# Substitutions in an antibody against ferrous iron transport protein A

The target, ferrous iron transport protein A from Fervidicoccus: MKKLSEVAEGELVNVIEINGGDGLKQKLFRLGIMPGTEIKVIRNSIGPIIAEVRGVQIAIGRGMASKIIVIEKESFKKGMGDSKDYLSR

The starting Fv (chains numbered sequentially; H: marks heavy, L: light, and no prefix the target): VH: EVQLVESGGGVVQPGGSLRLSCVASGFTFRRYMFNWVRQAPGKGLEWVAFVSFVGRMKYYAESVRGRFTISRDDSKNTVFLQMDSLRPEDTAIYYCAKNRGTYESSSFNYALAHWGQGTLVTVSS VL: QSALTQPASVSGSPGQSITISCTGTSSDVGRLNYVSWYRQHPGEAPKAIIFDVSKRPSGISNRFSGSKFGNTASLTISGLQAEDEADYYCAALSFPPFGLFGGGTKVTVL

Here is the predicted structure of the unmutated complex.
Amino acid sequence: MKKLSEVAEGELVNVIEINGGDGLKQKLFRLGIMPGTEIKVIRNSIGPIIAEVRGVQIAIGRGMASKIIVIEKESFKKGMGDSKDYLSR
Amino acid sequence: EVQLVESGGGVVQPGGSLRLSCVASGFTFRRYMFNWVRQAPGKGLEWVAFVSFVGRMKYYAESVRGRFTISRDDSKNTVFLQMDSLRPEDTAIYYCAKNRGTYESSSFNYALAHWGQGTLVTVSS
Amino acid sequence: QSALTQPASVSGSPGQSITISCTGTSSDVGRLNYVSWYRQHPGEAPKAIIFDVSKRPSGISNRFSGSKFGNTASLTISGLQAEDEADYYCAALSFPPFGLFGGGTKVTVL
Repeated sequence: MKKLSEVAEGELVNVIEINGGDGLKQKLFRLGIMPGTEIKVIRNSIGPIIAEVRGVQIAIGRGMASKIIVIEKESFKKGMGDSKDYLSR
Repeated sequence: EVQLVESGGGVVQPGGSLRLSCVASGFTFRRYMFNWVRQAPGKGLEWVAFVSFVGRMKYYAESVRGRFTISRDDSKNTVFLQMDSLRPEDTAIYYCAKNRGTYESSSFNYALAHWGQGTLVTVSS
Repeated sequence: QSALTQPASVSGSPGQSITISCTGTSSDVGRLNYVSWYRQHPGEAPKAIIFDVSKRPSGISNRFSGSKFGNTASLTISGLQAEDEADYYCAALSFPPFGLFGGGTKVTVL
């Protein structure tokens, strides 16, 4: 398990837990993020985390991302797990 | 075969307590989230409580918040509902329900995929 | 607090199609992307018939279909049969509580 803020670009993860108060949980719920949500990390460098949730890209502040506990998903296509050219569009 | 078997229902006076158990089999218990749903006689379904994969995130219907506690014991494949300060309006059949998919599955969602047959709780003077 | 609104009853004749609506009343129930539908025959536990708005669990007839538009999800039963006579509930996520049910719709087959 790791924080969403620590997930490498291109990785698929599932939300296990949100480590914060009800205000944070409500904000994340409005973004479609709660236990069981699948997230694809599109960009993770200096600014906000750019994540894809159910086909919609959203920006998640690093403070919030550090409170989202995730687990990495099994790769469905070996040899495409680091498809950076496919994911960098 | 997925099975959820509730027990611990019964008749209790207002202000009393009960502890419901839901014993699970036929799947890897620790990989799923669980819920309690109740149905008063002749009424609709009410979502009562929810417990996350690791058991730390818990949510409750406003009507039971502060009185009911959901928990899970992965070593016993069991979900619990501790019900304190029971009221006549808590009278219902209580169902245990498992969410669809695991935290590792691409088919996961929040639907209640499997239900037990329920246990009756009656709160009356 | 926001609720899911369903008609109290819907009826149809054998072979017809019927539709049950499920309407959210606020942005907090706008998570209709996770809408699920449950059928309950008298004396039985509910059974999931639609999840994730429009997907059918294994073993559920393709006569059952789900959709959404705006704040309204719909369950359609085509080719109505006697065994479809039951109570039907929609459910969606809301914060808090984590899940909400609609009030239920009694389907009567005439």

All structures and effects on binding were computed predictions, not measurements.

## H:M57N

H:Met57 lay against the target's Glu17, Ile18, Lys25 and Pro35. The predicted outcome of substituting asparagine was better binding, making this mutant the parent, the design to beat. The pose shifted, and the short amide hydrogen-bonded to Ile18's backbone, which probably outweighed the lost packing.

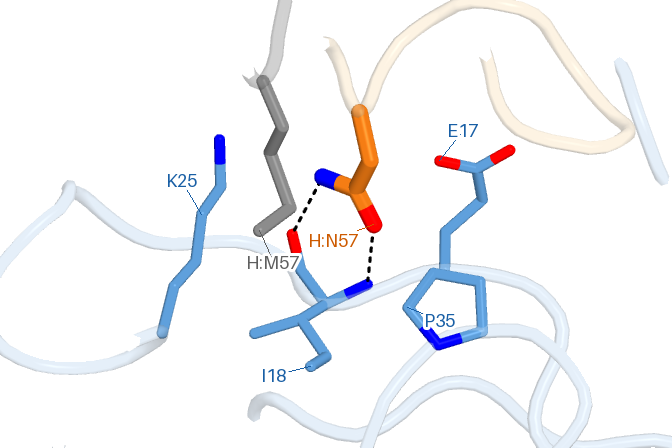
H:M57N (old side chain gray, new orange) beside target Glu17, Ile18, Lys25 and Pro35 (blue). Each close-up shows one of several predicted models, with close polar atoms joined by dashes; only those that persist from model to model count as bonds in the text.

## H:V54R, H:T102I and L:N33D

H:Val54 touched Glu17, H:Thr102 had no steady partner, and L:Asn33 grazed target Arg54. Modelled in complex, the mutant seemed a stronger binder and became the parent. H:Arg54 added Met1 and Ile16 contacts, its loop formed backbone hydrogen bonds with Glu17, and H:Ile102 met Asn14 and Phe76. L:Asp33 gained a backbone hydrogen bond with target Arg54. Broader packing and complementary charges may both have helped.

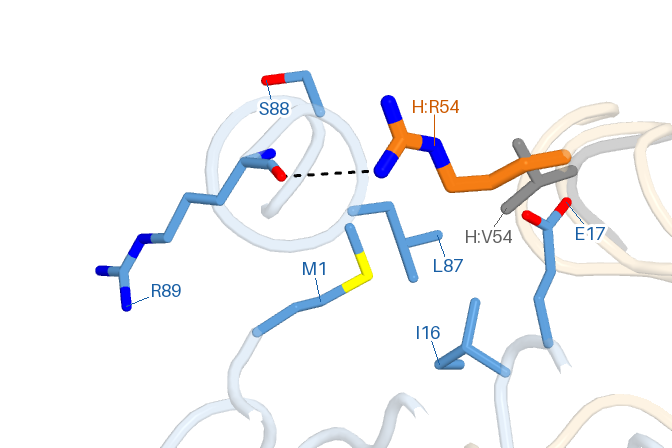
H:V54R near target Met1, Ile16 and Glu17.

## H:F53E

H:Phe53 rested on Ile16 and Gly36. There was reason to expect weaker binding with glutamate. It only brushed Ile16, suggesting that a carboxylate was a poor replacement for a ring on this nonpolar patch.

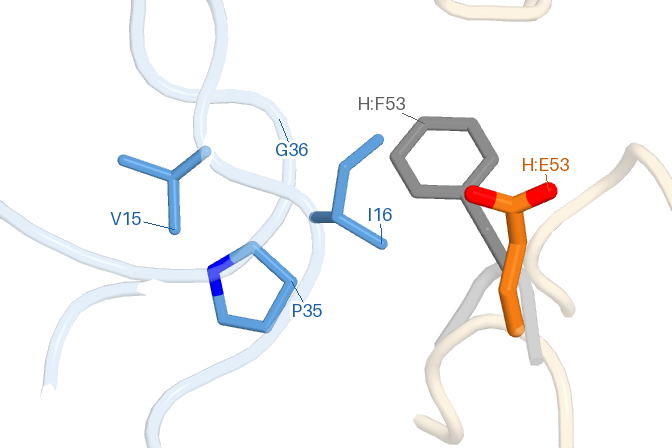
H:F53E beside target Ile16 and Gly36.

## L:D28V, L:R31H and L:D52E

L:Arg31 touched Phe29, L:Asp52 grazed target Arg54, and L:Asp28 lacked steady contacts. With these substitutions, predicted affinity was preserved, and the parent stayed. None of the replacements engaged the target, so the old contacts appeared dispensable.

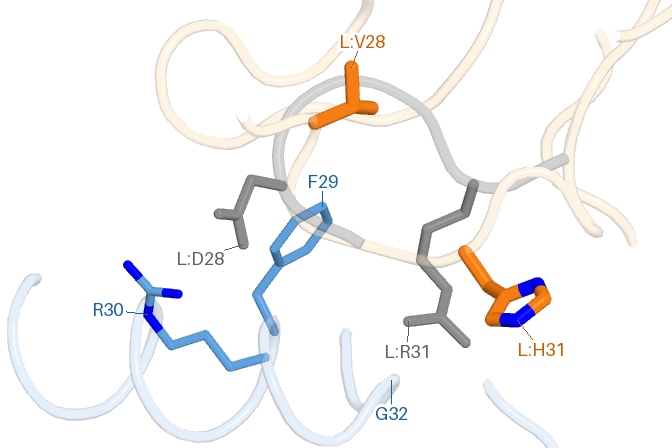
L:R31H and L:D28V with target Phe29, Arg30 and Gly32.

## H:F50Y, L:L93F and L:F98V

All three original residues pressed against Met34, and L:Leu93 also met Phe29. The computed outcome was a loss in binding. L:Phe93 kept only Met34, H:Tyr50 scarcely reached it, and L:Val98 lost contact. Loosened hydrophobic packing was the likely cost.

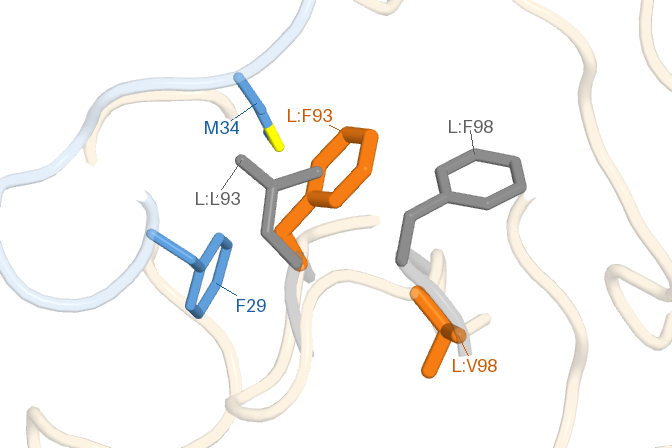
L:L93F and L:F98V with target Phe29 and Met34.

## H:N57Q, H:I102P and L:D33N

H:Asn57 bonded to Ile18, H:Ile102 touched Asn14 and Phe76, and L:Asp33 bonded to target Arg54. The modelled mutant seemed a weaker binder. Both hydrogen bonds disappeared, while H:Pro102 traded Asn14 for Met80. Glutamine's extra carbon may have misplaced the amide, though its effect was not isolated.

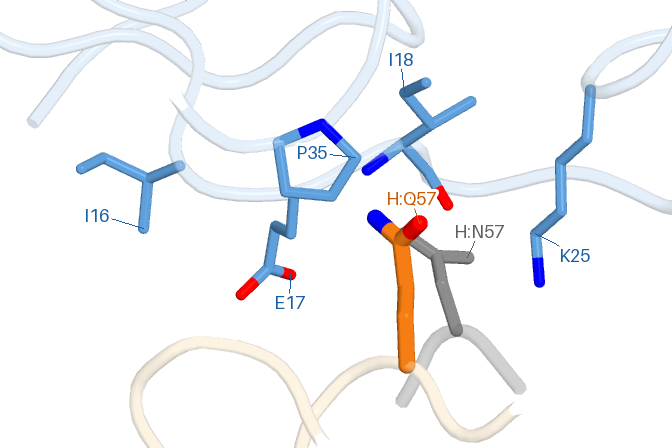
H:N57Q near target Glu17, Ile18 and Lys25.

## H:G55T, H:S106R and H:S107N

H:Gly55 made a backbone hydrogen bond with Glu17, while both serines skimmed Glu38. The substitutions were expected to weaken binding. H:Thr55 and H:Asn107 held no contacts, and H:Arg106 made only glancing ones. Branched threonine perhaps disfavored a loop shape that glycine allowed.

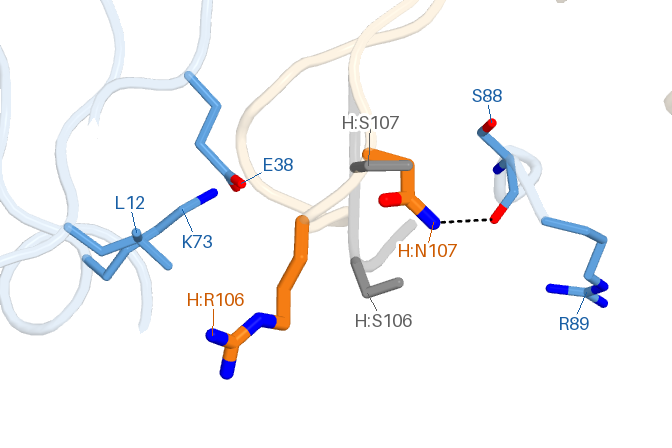
H:S106R and H:S107N with target Leu12, Glu38 and Lys73.

## H:S52G, H:F108W and L:L93V

H:Ser52 bonded to Glu17, H:Phe108 covered Gly36, and L:Leu93 touched Phe29 and Met34. Predicted affinity held steady, leaving the parent in place. H:Gly52 lost contact, but H:Trp108 hydrogen-bonded to Gly36's backbone and reached Thr37, possibly compensating. L:Val93 kept leucine's partners.

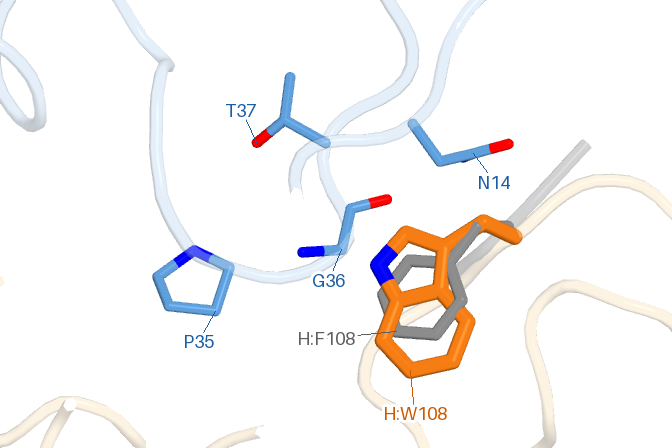
H:F108W beside target Gly36 and Thr37.

## H:Y59W, H:Y110M and L:F95H

H:Tyr59 touched Lys25 and Pro35, while L:Phe95 met Lys25, Gln26 and Phe29. H:Tyr110 lay on Met34 and hydrogen-bonded to Pro35 and Thr37. The predicted outcome was little change, so the parent stayed. H:Trp59 kept its partners, H:Met110 only Met34, and L:His95 only Gln26. Extra packing by H:Phe53 and H:Phe108 may have offset the losses.

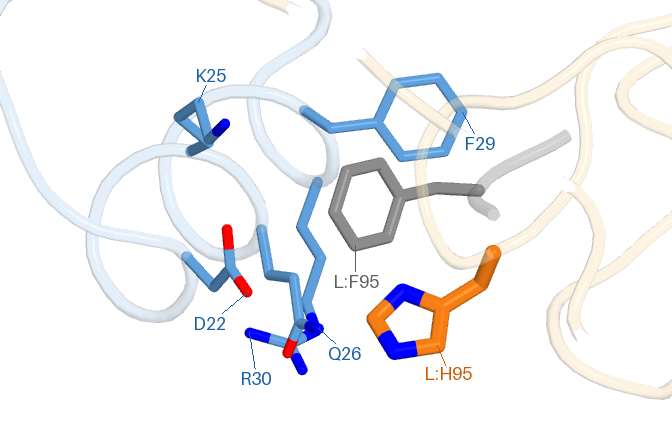
L:F95H near target Lys25, Gln26 and Phe29.

## H:N57Y, H:K58Y and L:Y34E

H:Asn57 bonded to Ile18, H:Lys58 grazed Lys25, and L:Tyr34 leaned on target Arg54. In the model, this mutant appeared to bind more weakly. Although L:Glu34 formed a salt bridge with that arginine, H:Tyr57 touched only Lys25 and H:Tyr58 had no steady partner. Losing asparagine's fit plausibly outweighed the gain.

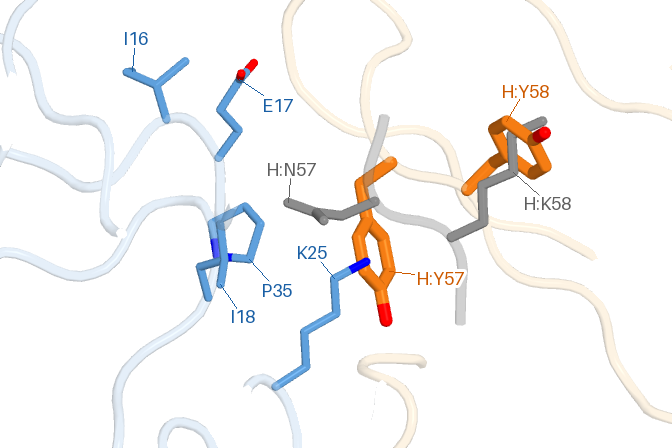
H:N57Y and H:K58Y with target Ile18 and Lys25.

## H:N57W, H:I102A and H:Y110S

H:Asn57 and H:Tyr110 both hydrogen-bonded to the target's backbone, while H:Ile102 touched Asn14 and Phe76. There was reason to expect far weaker binding. H:Trp57 lost the Ile18 bond, H:Ala102 exchanged packing for a backbone bond with Asn14, and H:Ser110 disengaged. Disturbing several sites together probably compounded the damage.

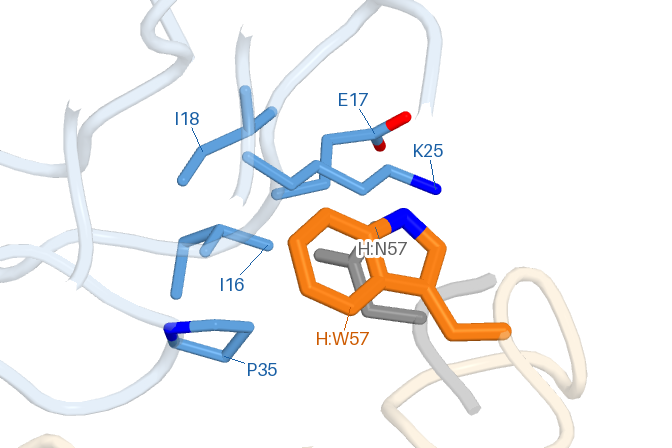
H:N57W beside target Ile18, Lys25 and Pro35.

## H:R30E

H:Arg30 brushed Asp85 and Leu87 in the target's tail. With its charge reversed, computed affinity was preserved, and the parent remained. Glutamate found no steady partner, consistent with a peripheral position.

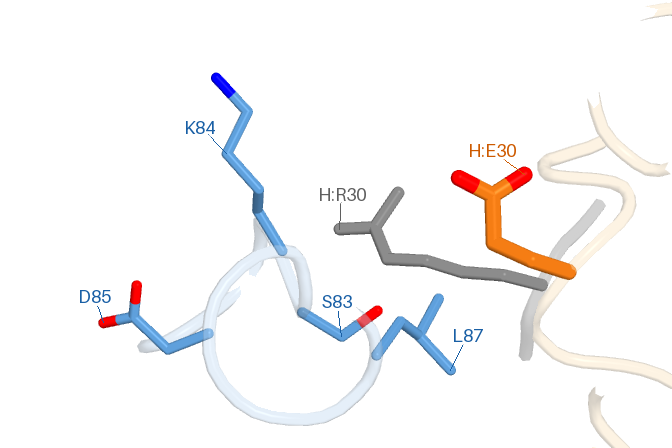
H:R30E with target Asp85 and Leu87.

## H:R54S and L:D33N

H:Arg54 spanned Met1, Ile16 and Glu17, while L:Asp33 bonded to target Arg54. The predicted outcome was poorer binding. H:Ser54 hydrogen-bonded to Glu17 but lost the packing, and L:Asn33 lost contact. Reach, charge pairing or both may have mattered.

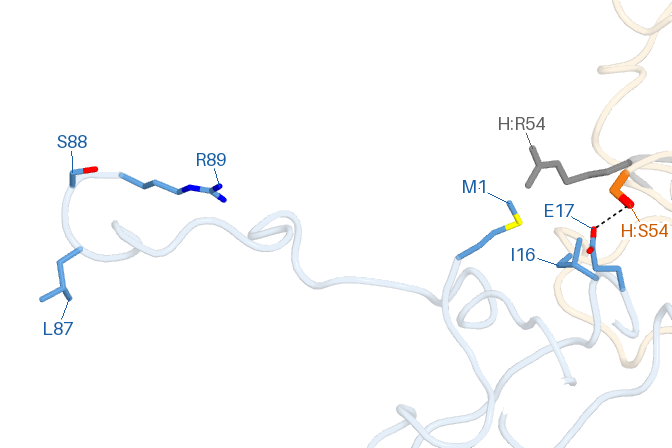
H:R54S near target Met1, Ile16 and Glu17.

## H:M33W

H:Met33 sat against Pro35. Modelled with tryptophan, the antibody seemed a far weaker binder. The ring touched Pro35 and Gly36, but the pose shifted and H:Phe53 left Gly36. The site probably lacked room for a rigid indole.

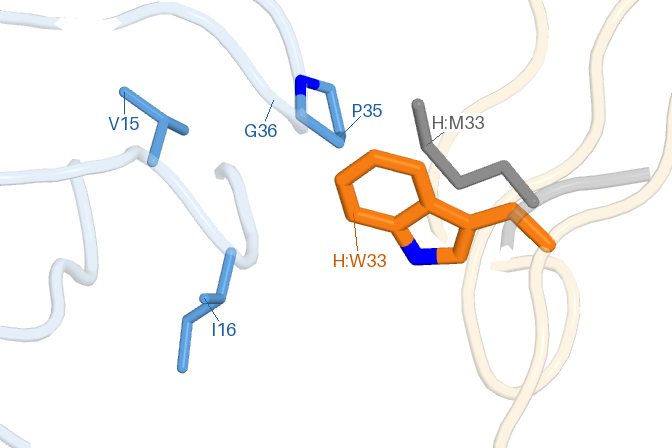
H:M33W beside target Pro35 and Gly36.

## H:R31G and L:D28G

H:Arg31 touched Leu87, and L:Asp28 had no steady partner. The paired glycines were expected to strengthen binding and were carried forward. Neither contacted the target. H:Arg54 gained a salt bridge with Glu17, but that had also appeared in weaker mutants, so the contacts left the gain unexplained.

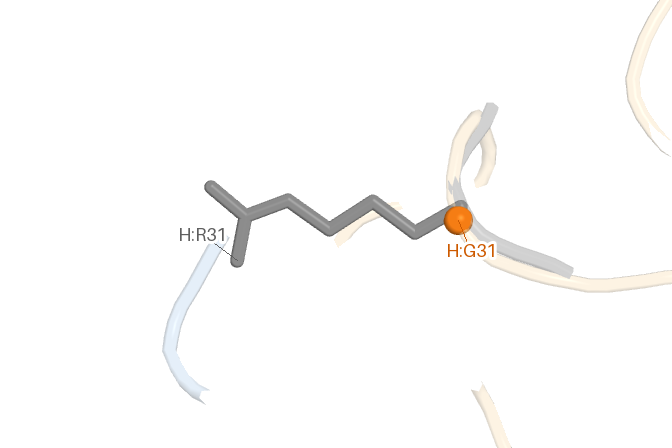
H:R31G, with the old binder laid onto the new pose.

## H:T28W, L:Y34D and L:F95V

H:Thr28 lacked steady contacts, L:Tyr34 touched target Arg54, and L:Phe95 met Lys25, Gln26 and Phe29. Predicted affinity was maintained, and the parent stayed. Both light-chain positions disengaged, while H:Trp28 settled against Phe76, Met80 and Ser83, perhaps an even trade.

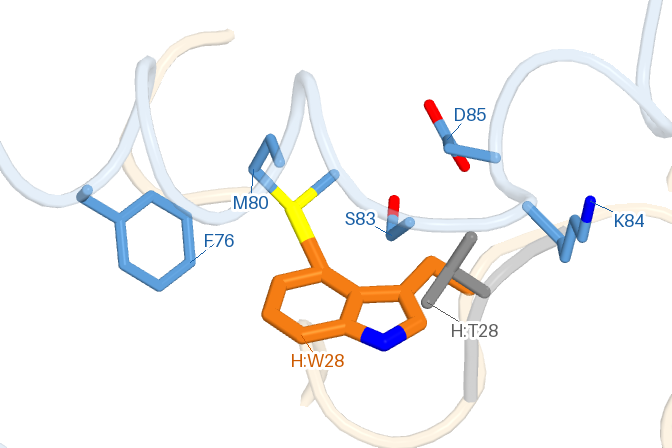
H:T28W near target Phe76, Met80 and Ser83, with the old binder superimposed on the new pose.

## H:R56G, H:E104D and L:F98W

H:Arg56 formed a salt bridge with Glu17 and bonded to Asn19, H:Glu104 lacked steady contacts, and L:Phe98 touched Met34. The computed outcome was improved binding, giving a new parent. H:Gly56 only grazed Glu17 and H:Asp104 stayed clear, but L:Trp98 covered both Met34 and Pro35. In the shifted pose, H:Phe50 also reached Pro35. Fuller nonpolar packing may have helped, though no substitution was tested alone.

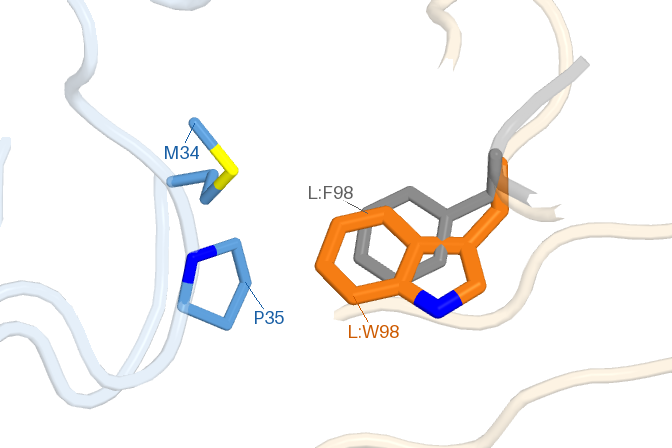
L:F98W beside target Met34 and Pro35.

## L:L32F, L:L93P and L:G99N

Of these residues, only L:Leu93 steadily touched the target, at Phe29. With the substitutions, predicted affinity slipped. L:Phe32 gained contacts from Phe29 to Gly32 and L:Pro93 added Met34, while L:Asn99 stayed clear. However, L:Arg31 lost a hydrogen bond to Phe29's backbone. Adding proline and removing glycine may have strained their loop.

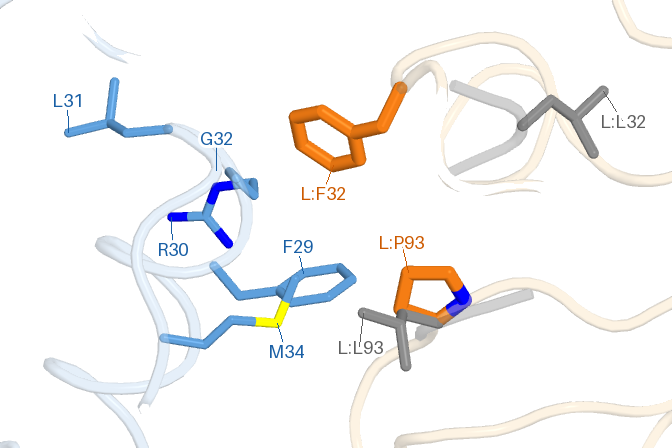
L:L32F and L:L93P near target Phe29, Gly32 and Met34, with the old binder superimposed on the new pose.

## The resulting antibody

The best design, predicted to bind far better than the start, carried H:R31G, H:V54R, H:R56G, H:M57N, H:T102I, H:E104D, L:D28G, L:N33D and L:F98W.

Its sequence: VH: EVQLVESGGGVVQPGGSLRLSCVASGFTFRGYMFNWVRQAPGKGLEWVAFVSFRGGNKYYAESVRGRFTISRDDSKNTVFLQMDSLRPEDTAIYYCAKNRGIYDSSSFNYALAHWGQGTLVTVSS VL: QSALTQPASVSGSPGQSITISCTGTSSGVGRLDYVSWYRQHPGEAPKAIIFDVSKRPSGISNRFSGSKFGNTASLTISGLQAEDEADYYCAALSFPPWGLFGGGTKVTVL

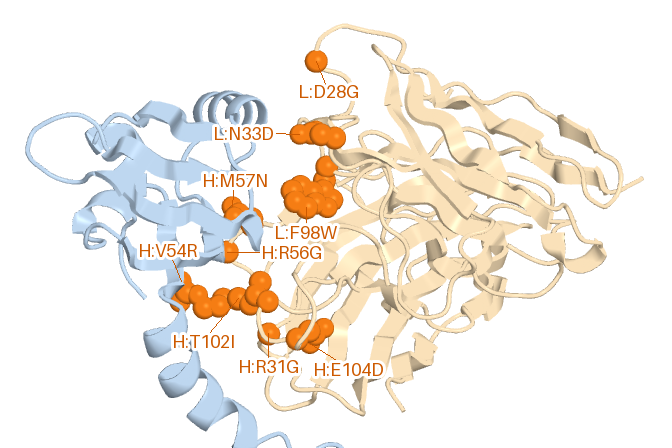
The final complex, with the target pale blue, the antibody pale orange and substituted side chains as orange spheres.

## What this target wants

The predictions favored snug nonpolar packing around Met34, Pro35, Gly36 and Ile16, with flexible H:Met33, aromatic H:Phe53 and probably a large ring like L:Trp98. Alongside these, they favored the short amide of H:Asn57 bonding to Ile18's backbone.

Grouped substitutions gave less direct support to complementary charges, with H:Arg54 facing Glu17 and L:Asp33 facing target Arg54, and to hydrophobic H:Ile102 against Phe76. H:Tyr110 and L:Phe95 made extensive contacts, yet were replaceable in some combinations.

The clearest things to avoid were tryptophan in place of H:Met33 and an acid in place of H:Phe53. The predictions also leaned against enlarging H:Asn57 or stripping away the packing around Met34.